# Side-chain replacements in a minibinder against an AbiEi antitoxin domain protein

The target is a bacterial AbiEi antitoxin C-terminal domain-containing protein.

Target sequence: MKSIILSSFDSLPYFTMEAVKQLLGVESVAAGTIQTALYRWMKAGQIIQLKKGVYMTRRFFEQHRAIVDFAPMVSAILIPQSYLSLEYILQRNGILTEMTYPVTAVTLKQTRVFENTLGTFAYRNIKADLYRGFLFSEYMGIPIAQATVAKALFDFLYFRPWKSSRRLAGYDLAEDLRLNLDDFSENDQVEFESFVEISKSKKMEQILKALRKTVWQP

Starting binder sequence: MTEEERREREEMRREFQEIYAELLERGDYDKAETVMAFMLIVARSPEVSVEKFRAIIRAFREYLERN

Computed backbone of the complex, before any changes:
């Protein structure tokens, strides 16, 4: 049986235990009573726990799950100080054609993974100097940061192991990693190069040289 | 909900947005998360009184002044 209180959240992307407590707490509702209700609603399948203390109603989920911005929105709810990047952005832009990837993001917070009813959301920590190269959009009042294709490619390569002794002559990095860079524009290349400069990473400089000798030949 | 109440709730939404931004700047992410939830609710919850939202806003303003 769905309470009148639960149905009030059906139009919202999420609600928190703390917000429920504050809306009801002035009326002397004990925190244990709220926790018990949330547990029962979860067990009955009426709400989905996104993370500790953060919930979405089943109705909101069912109404929005097929919308392209839904998974990005959930990613932003789980860790607001993050941006979608890596395999997720590369796959959505046709640079990677492999099948299912988790929703992947980069954060200033610790590296972690959330697994919930909605799927797997994986976050990689990056240093502050490289926390950049993303644009904001919005879905259902939630700000969503998404990497440009250039930054997603940079992040993807930045986190991969690289053999510093690798001989670059004849090595086609894009082919080896099955990266489709046909639509990677000159502006995208300039942007990627700027992140290589900012990184001060000899690994990324070697990667840039490999790309310039193969797919990004003048 | 009356037109005057709707307008007042829109003002409160903006106040929650200011509080949210300040909490983010301070790194108080748990409180920011809750304030974002209030910002999403306030315009759409006629069953919760305007006075309750005002009390919540005052509580967050007082928290920010002390910390």
């Amino acid at each position: 049986m769905k309470s009148i209180i639960l149905s009030s959240f059906d139009s919202l992307p999420y609600f928190t235990m703390e917000a429920v407590k504050q809306l009801l707490g002035v009326e002397s509702v004990a925190a244990g009573t709220i926790q018990t209700a949330l547990y029962r609603w979860m067990k009955a399948g009426q709400i989905i726990q996104l993370k500790k203390g953060v919930y979405m109603t089943r109705r909101f989920f069912e109404q929005h799950r097929a919308i392209v911005d839904f998974a990005p929105m959930v990613s932003a709810i789980l860790i607001p100080q993050s941006y979608l990047s890596l395999e997720y952005i590369l796959q959505r832009n046709g640079i990677l054609t492999e099948m299912t990837y988790p929703v992947t993001a980069v954060t200033l917070k610790q590296t972690r993974v959330f697994e919930n009813t909605l799927g797997t959301f994986a976050y990689r920590n990056i240093k502050a100097d490289l926390y950049r190269g993303f644009l904001f959009s919005e879905y259902m009042g939630i700000p969503i940061a998404q990497a440009t294709v250039a930054k997603a490619l940079f992040d993807f390569l930045y986190f991969r192991p690289w053999k510093s002794s690798r001989r670059l002559a004849g090595y086609d990095l894009a082919e080896d990693l099955r990266l489709n860079l046909d639509d990677f524009s000159e502006n995208d290349q300039v942007e990627f190069e700027s992140f290589v400069e900012i990184s001060k990473s000899k690994k990324m400089e070697q990667i840039l040289k490999a790309l310039r000798k193969t797919v990004w030949q003048p | 909900m009356t037109e005057e109440e709707r307008r007042e709730r829109e003002e409160m939404r903006r106040e929650f947005q200011e509080i949210y931004a300040e909490l983010l700047e301070r790194g108080d992410y748990d409180k920011a998360e809750t304030v974002m939830a209030f910002m999403l609710i306030v315009a759409r919850s006629p069953e919760v009184s305007v006075e309750k939202f005002r009390a919540i806003i005052r509580a967050f303003r007082e928290y920010l002044e002390r910390n």

All structures and binding changes described here are computed predictions, not measurements.

## 1. I41M + R44P

In the binder's second helix, Ile41 rests on target Leu12, and Arg44 hydrogen-bonds to the backbone of target Ser11. With both replaced, predicted binding is weaker, so the starting design remains the template. No reliable pose emerges; proline may disturb the end of the helix.

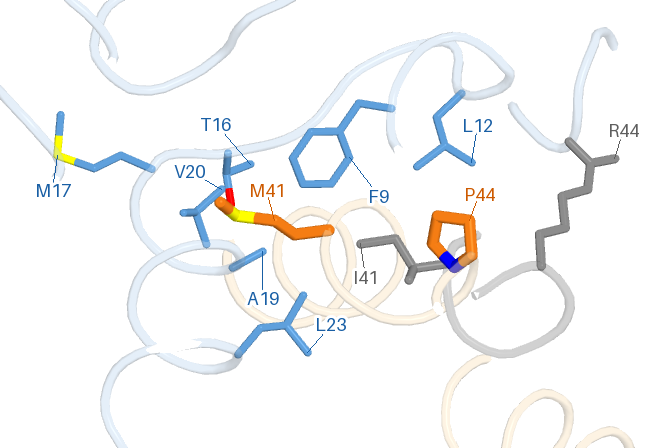
I41M + R44P overlaid on the template's pose near target Phe9, Leu12 and Leu23, with old side chains gray, new ones orange and target residues blue. Only one of the repeated predictions is pictured each time, with dashes for its possible hydrogen bonds; the discussion ignores those that don't recur across predictions.

## 2. I41Q + K52Q

Binder Ile41 contacts target Leu12, while Lys52, in the third helix, lies against target Leu23. The pair is strongly disfavored by the calculation. The binder cannot be placed with confidence, perhaps because glutamine at 41 suits a hydrophobic surface poorly.

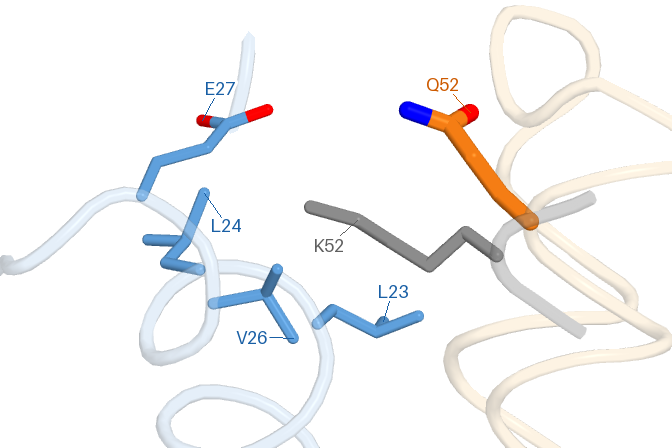
K52Q overlaid on the template's pose, beside target Leu23, Val26 and Glu27.

## 3. M36Q + I41L

Met36 and Ile41, in the binder's second helix, touch target Tyr14 and Leu12, respectively. The modelled interaction gets much stronger, and this variant becomes the template. Gln36 adds a hydrogen bond to target Tyr14, and Leu41 reaches target Phe9 as well as Leu12. Either the polar bond or the broader hydrophobic contact could account for the gain.

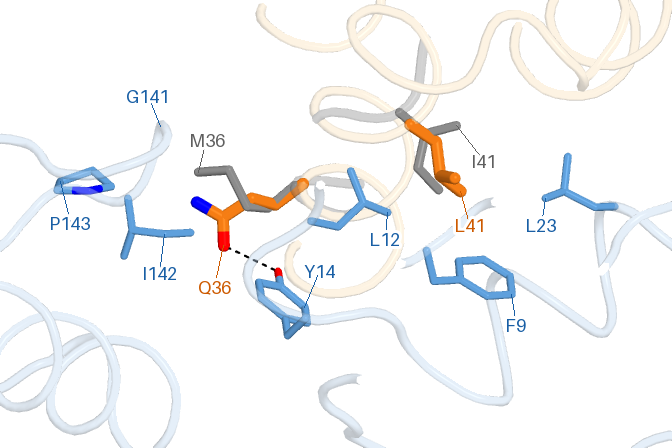
M36Q + I41L with target Phe9, Leu12 and Tyr14.

## 4. R44K + P46E + K52L + A55E

Binder Arg44 leans on target Leu12, and Lys52 forms a salt bridge with target Glu27. Binder Pro46 (loop) and Ala55 (third helix) have no lasting contacts. The set is predicted to be highly deleterious. No dependable pose results, so loss of the salt bridge is only a possible cause.

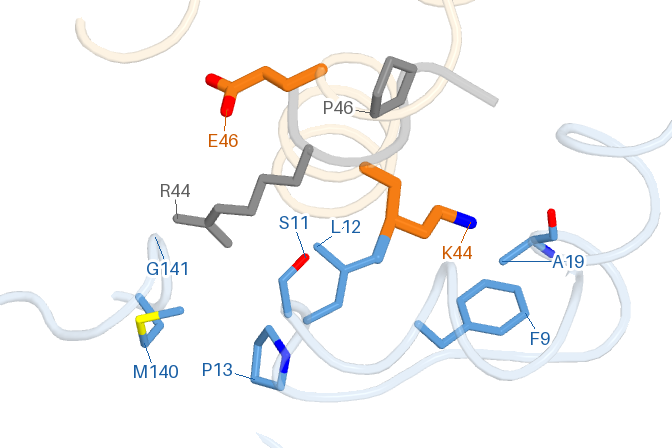
R44K + P46E near target Ser11, Leu12 and Met140.

## 5. Y29D + F38V + L41P + I56L

In the binder's second helix, Tyr29 touches target Gln81, Phe38 covers target Ala19, Gln22 and Leu23, and Leu41 meets target Phe9 and Leu12. Third-helix Ile56 also touches target Leu23. Predicted binding is far weaker, and the pose is uncertain. Proline probably distorts the helix, and valine offers less surface than phenylalanine.

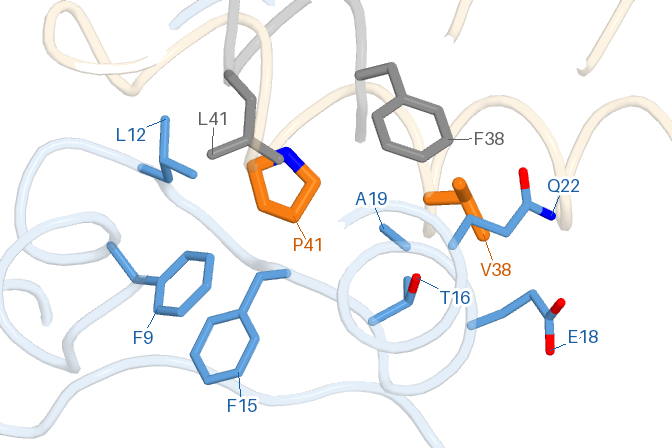
F38V + L41P overlaid on the template's pose, near target Phe9, Leu12, Ala19 and Gln22.

## 6. L41F + E47Y

Binder Leu41 sits against target Phe9 and Leu12, while loop residue Glu47 grazes target Lys2 and Ser8. The calculation heavily disfavors these replacements. It yields no trustworthy pose; an aromatic ring may be too bulky at 41.

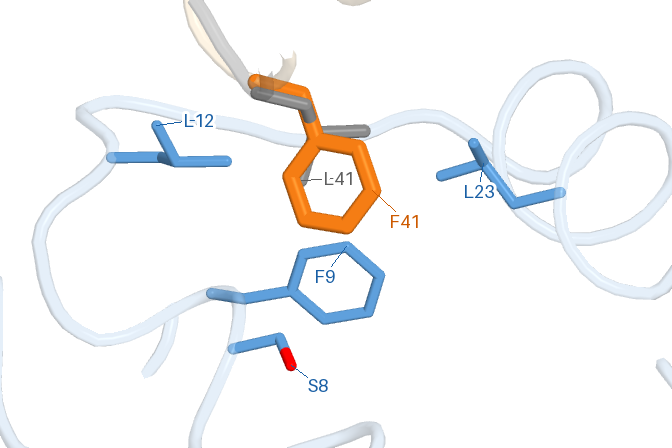
L41F among target Ser8, Phe9, Leu12 and Leu23.

## 7. E33Q + Q36M

Second-helix Glu33 forms a salt bridge with target Lys51, touches target Thr16 and makes a backbone hydrogen bond to target Tyr14. Binder Gln36 also bonds to Tyr14. The pair is predicted to be highly beneficial and enters the template.

Gln33 keeps the backbone bond, packs against Tyr14, and hydrogen-bonds to Lys51 and the backbone of target Ile77. Met36 retains only packing with Tyr14. Unlike a carboxylate, an amide can donate a hydrogen bond to a backbone carbonyl, a plausible advantage, although neither replacement is tested alone.

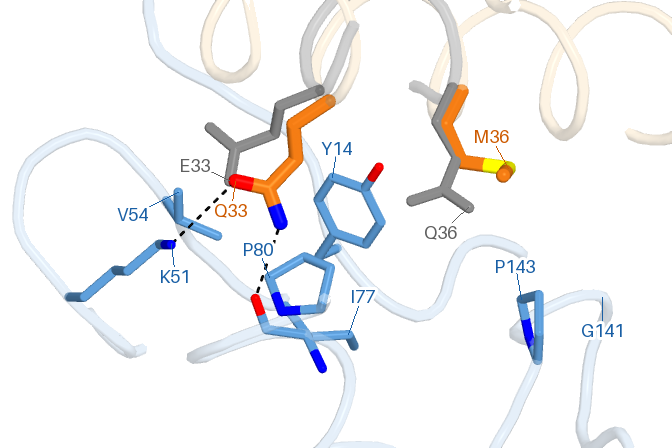
E33Q + Q36M with target Tyr14, Lys51 and Ile77.

## 8. Y29E + L40Y

On the binder's second helix, Tyr29 brushes target Gln81 and Lys109, and Leu40 contacts target Pro13 and Gly141. The modelled interaction gets much weaker. Glu29 nevertheless forms a salt bridge with Lys109, and Tyr40 packs more widely and bonds to the backbone of target Met140. Binder Ala37 loses its backbone bond to target Tyr14, and Leu41 loses some packing, suggesting that the helix seats less well.

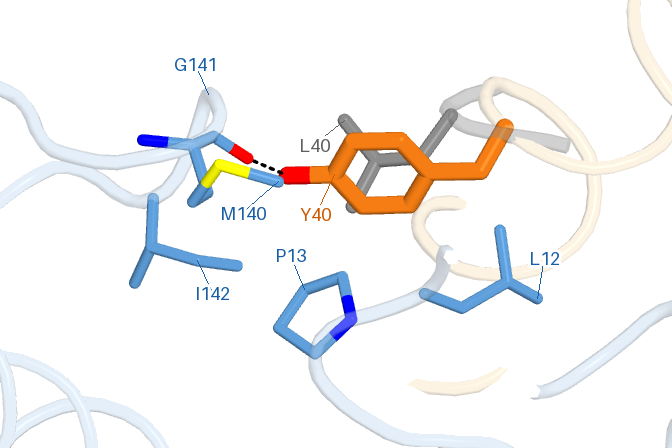
L40Y beside target Leu12, Pro13, Met140 and Gly141.

## 9. L40V + L41Q

Binder Leu40 touches target Pro13 and Gly141, and Leu41 lies among target Ser8, Phe9, Leu12 and Leu23. This step makes predicted binding much weaker. Val40 keeps only Gly141, and Gln41 only Phe9 and Leu12, so reduced hydrophobic packing is a likely cause.

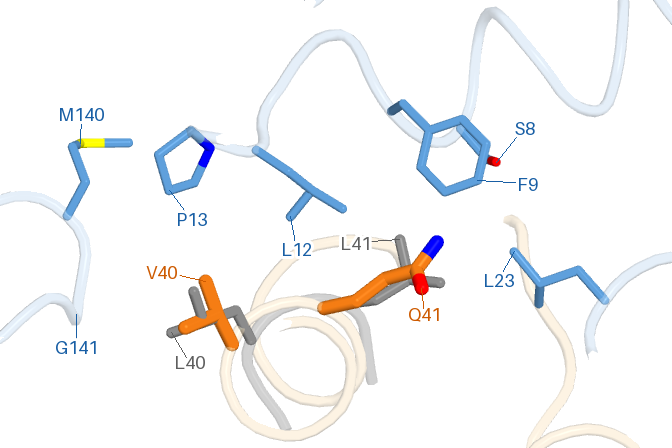
L40V + L41Q with target Phe9, Leu12, Pro13 and Gly141.

## 10. F38Y + R44L

Binder Phe38 covers target Ala19, Gln22 and Leu23, while Arg44 lies along target Ser11 and Leu12. The variant is strongly disfavored by the calculation. Both new side chains keep the same partners, so their contacts do not explain the result. A lost hydrogen bond between binder Thr34 and target Thr16 may contribute.

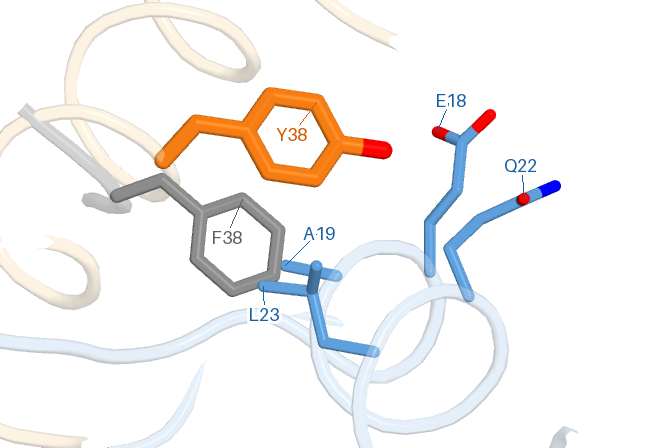
F38Y next to target Ala19, Gln22 and Leu23.

## 11. K31R + S45H

Binder Lys31 (second helix) and Ser45 (loop) make glancing contact with target Glu18 and Ser8, respectively. The replacements are predicted to be deleterious. Arg31 finds no stable partner, while His45 hydrogen-bonds to target Ser11 and the Ser8 backbone. These added bonds leave the decline unexplained.

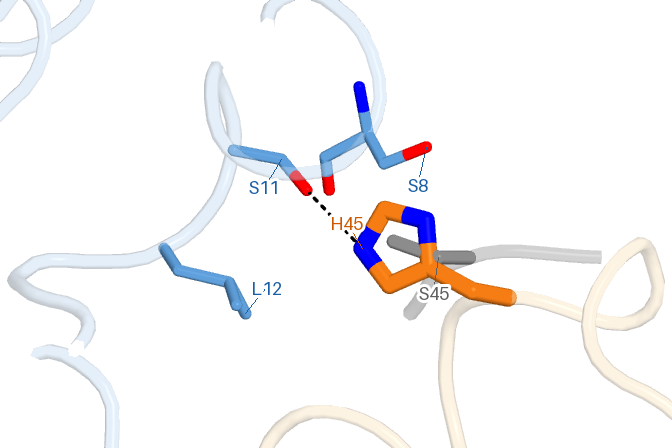
S45H near target Ser8, Ser11 and Leu12.

## 12. D28E + M36Q + A37T + L40Y

Binder loop residue Asp28 has no lasting contact. Met36 and Ala37 rest on target Tyr14, Ala37 also making a backbone bond to it, and Leu40 meets target Pro13 and Gly141. The modelled interaction gets stronger, and the template takes all four replacements.

Glu28 stays free, while Gln36 hydrogen-bonds to Tyr14 and the Gly141 backbone. Thr37 fits against target Phe15 and Ala19 and bonds to the backbone of target Thr16. Tyr40 spans target Leu12, Pro13 and Tyr14 and bonds to the backbone of target Met140. These backbone bonds may help together, though step 8 suggests that the value of Tyr40 depends on its neighbors.

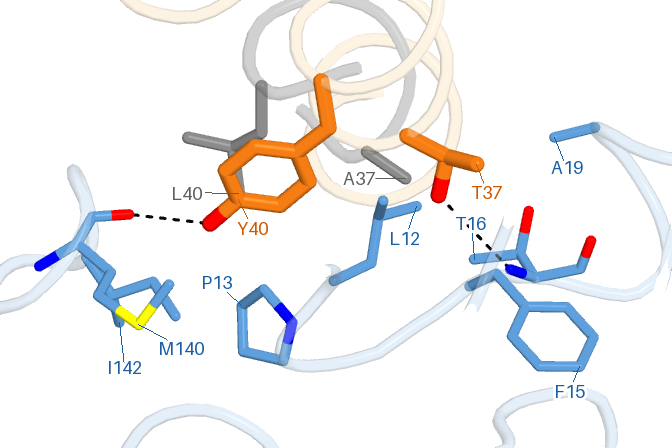
A37T + L40Y with target Pro13, Phe15, Thr16 and Met140.

## 13. A55E + I56L

In the binder's third helix, Ala55 has no regular partner, and Ile56 skims target Gln22 and Leu23. Predicted binding is essentially unchanged, and the template is kept. Glu55 and Leu56 repeat that pattern, probably because both lie at the margin of the site.

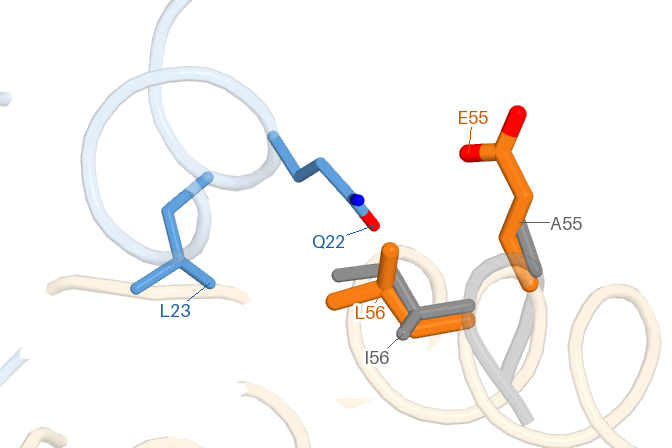
A55E + I56L with target Gln22 and Leu23.

## 14. Y29E + Y40L + L41I + R44F

Binder Tyr29 contacts target Pro80 and Gln81, Tyr40 target Leu12 through Tyr14 and Met140, and Leu41 target Ser8, Phe9 and Leu12. Arg44 hydrogen-bonds to target Ser11. The combination is predicted to be roughly neutral and is not carried forward.

Glu29 forms a salt bridge with target Lys51, Leu40 extends to target Gly141 and Ile142, and Phe44 rests on target Ser11, Met140 and Gly141. Ile41 makes only faint contact, and several hydrogen bonds disappear, so gains and losses may cancel.

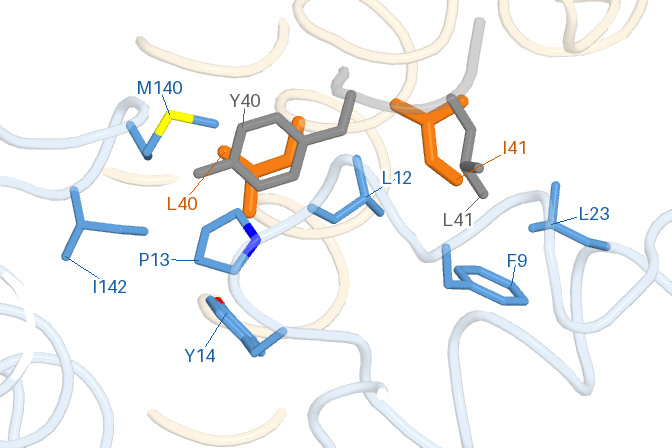
Y40L + L41I among target Phe9, Leu12, Tyr14 and Met140.

## 15. V48D + I56L

Binder loop residue Val48 lightly contacts target Leu23, and Ile56 grazes target Gln22 and Leu23. Predicted binding becomes far weaker. Asp48 has no steady partner, Leu56 packs against both target residues, and binder Phe38 loses Leu23. Since I56L is tolerated in step 13, the likelier cause is a charge placed near hydrophobic Leu23.

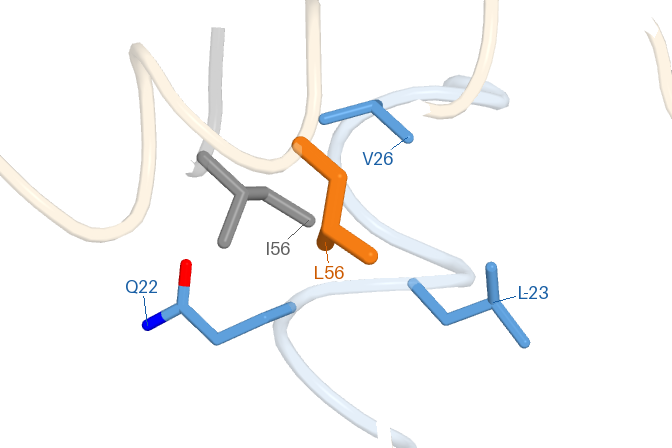
I56L beside target Gln22, Leu23 and Val26.

## The best design and what the predictions favor

The design from step 12 is the best, with far stronger predicted binding than the start. It carries D28E + E33Q + M36Q + A37T + L40Y + I41L.

Final binder sequence: MTEEERREREEMRREFQEIYAELLERGEYDKAQTVQTFMYLVARSPEVSVEKFRAIIRAFREYLERN

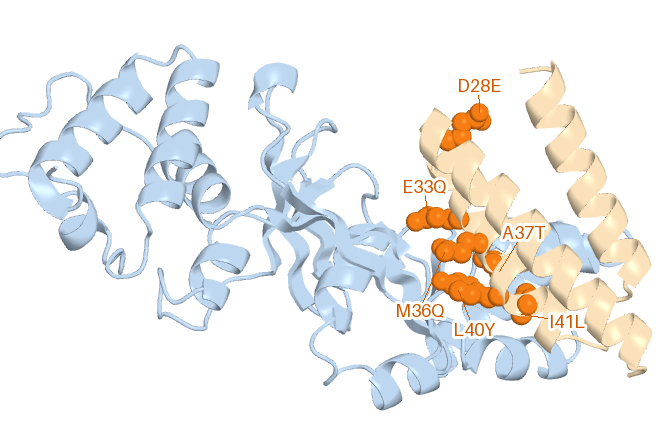
The final complex, with the target pale blue, the binder pale orange and side chains that differ from the start as orange spheres.

The predictions favor an interface carried by the binder's second helix, although grouped replacements leave individual preferences tentative. Uncharged polar residues suit the region around target Tyr14: Gln33, Thr34, Gln36 and Thr37 all form hydrogen bonds, several to the target backbone. Methionine also serves at 36.

Hydrophobic side chains appear to suit the adjoining surface, with binder Phe38 over target Ala19 and Leu23, and Leu41 against target Phe9 and Leu12. Position 40 accepts leucine or tyrosine depending on context, and Ile41 and Phe44 are tolerated in one combination.

The calculations argue against proline in this helix; glutamine, methionine or phenylalanine at 41; valine or tyrosine at 38; valine at 40; and aspartate at 48. They also caution against counting on extra hydrogen bonds or salt bridges at the edge of the site, which do not reliably strengthen predicted binding.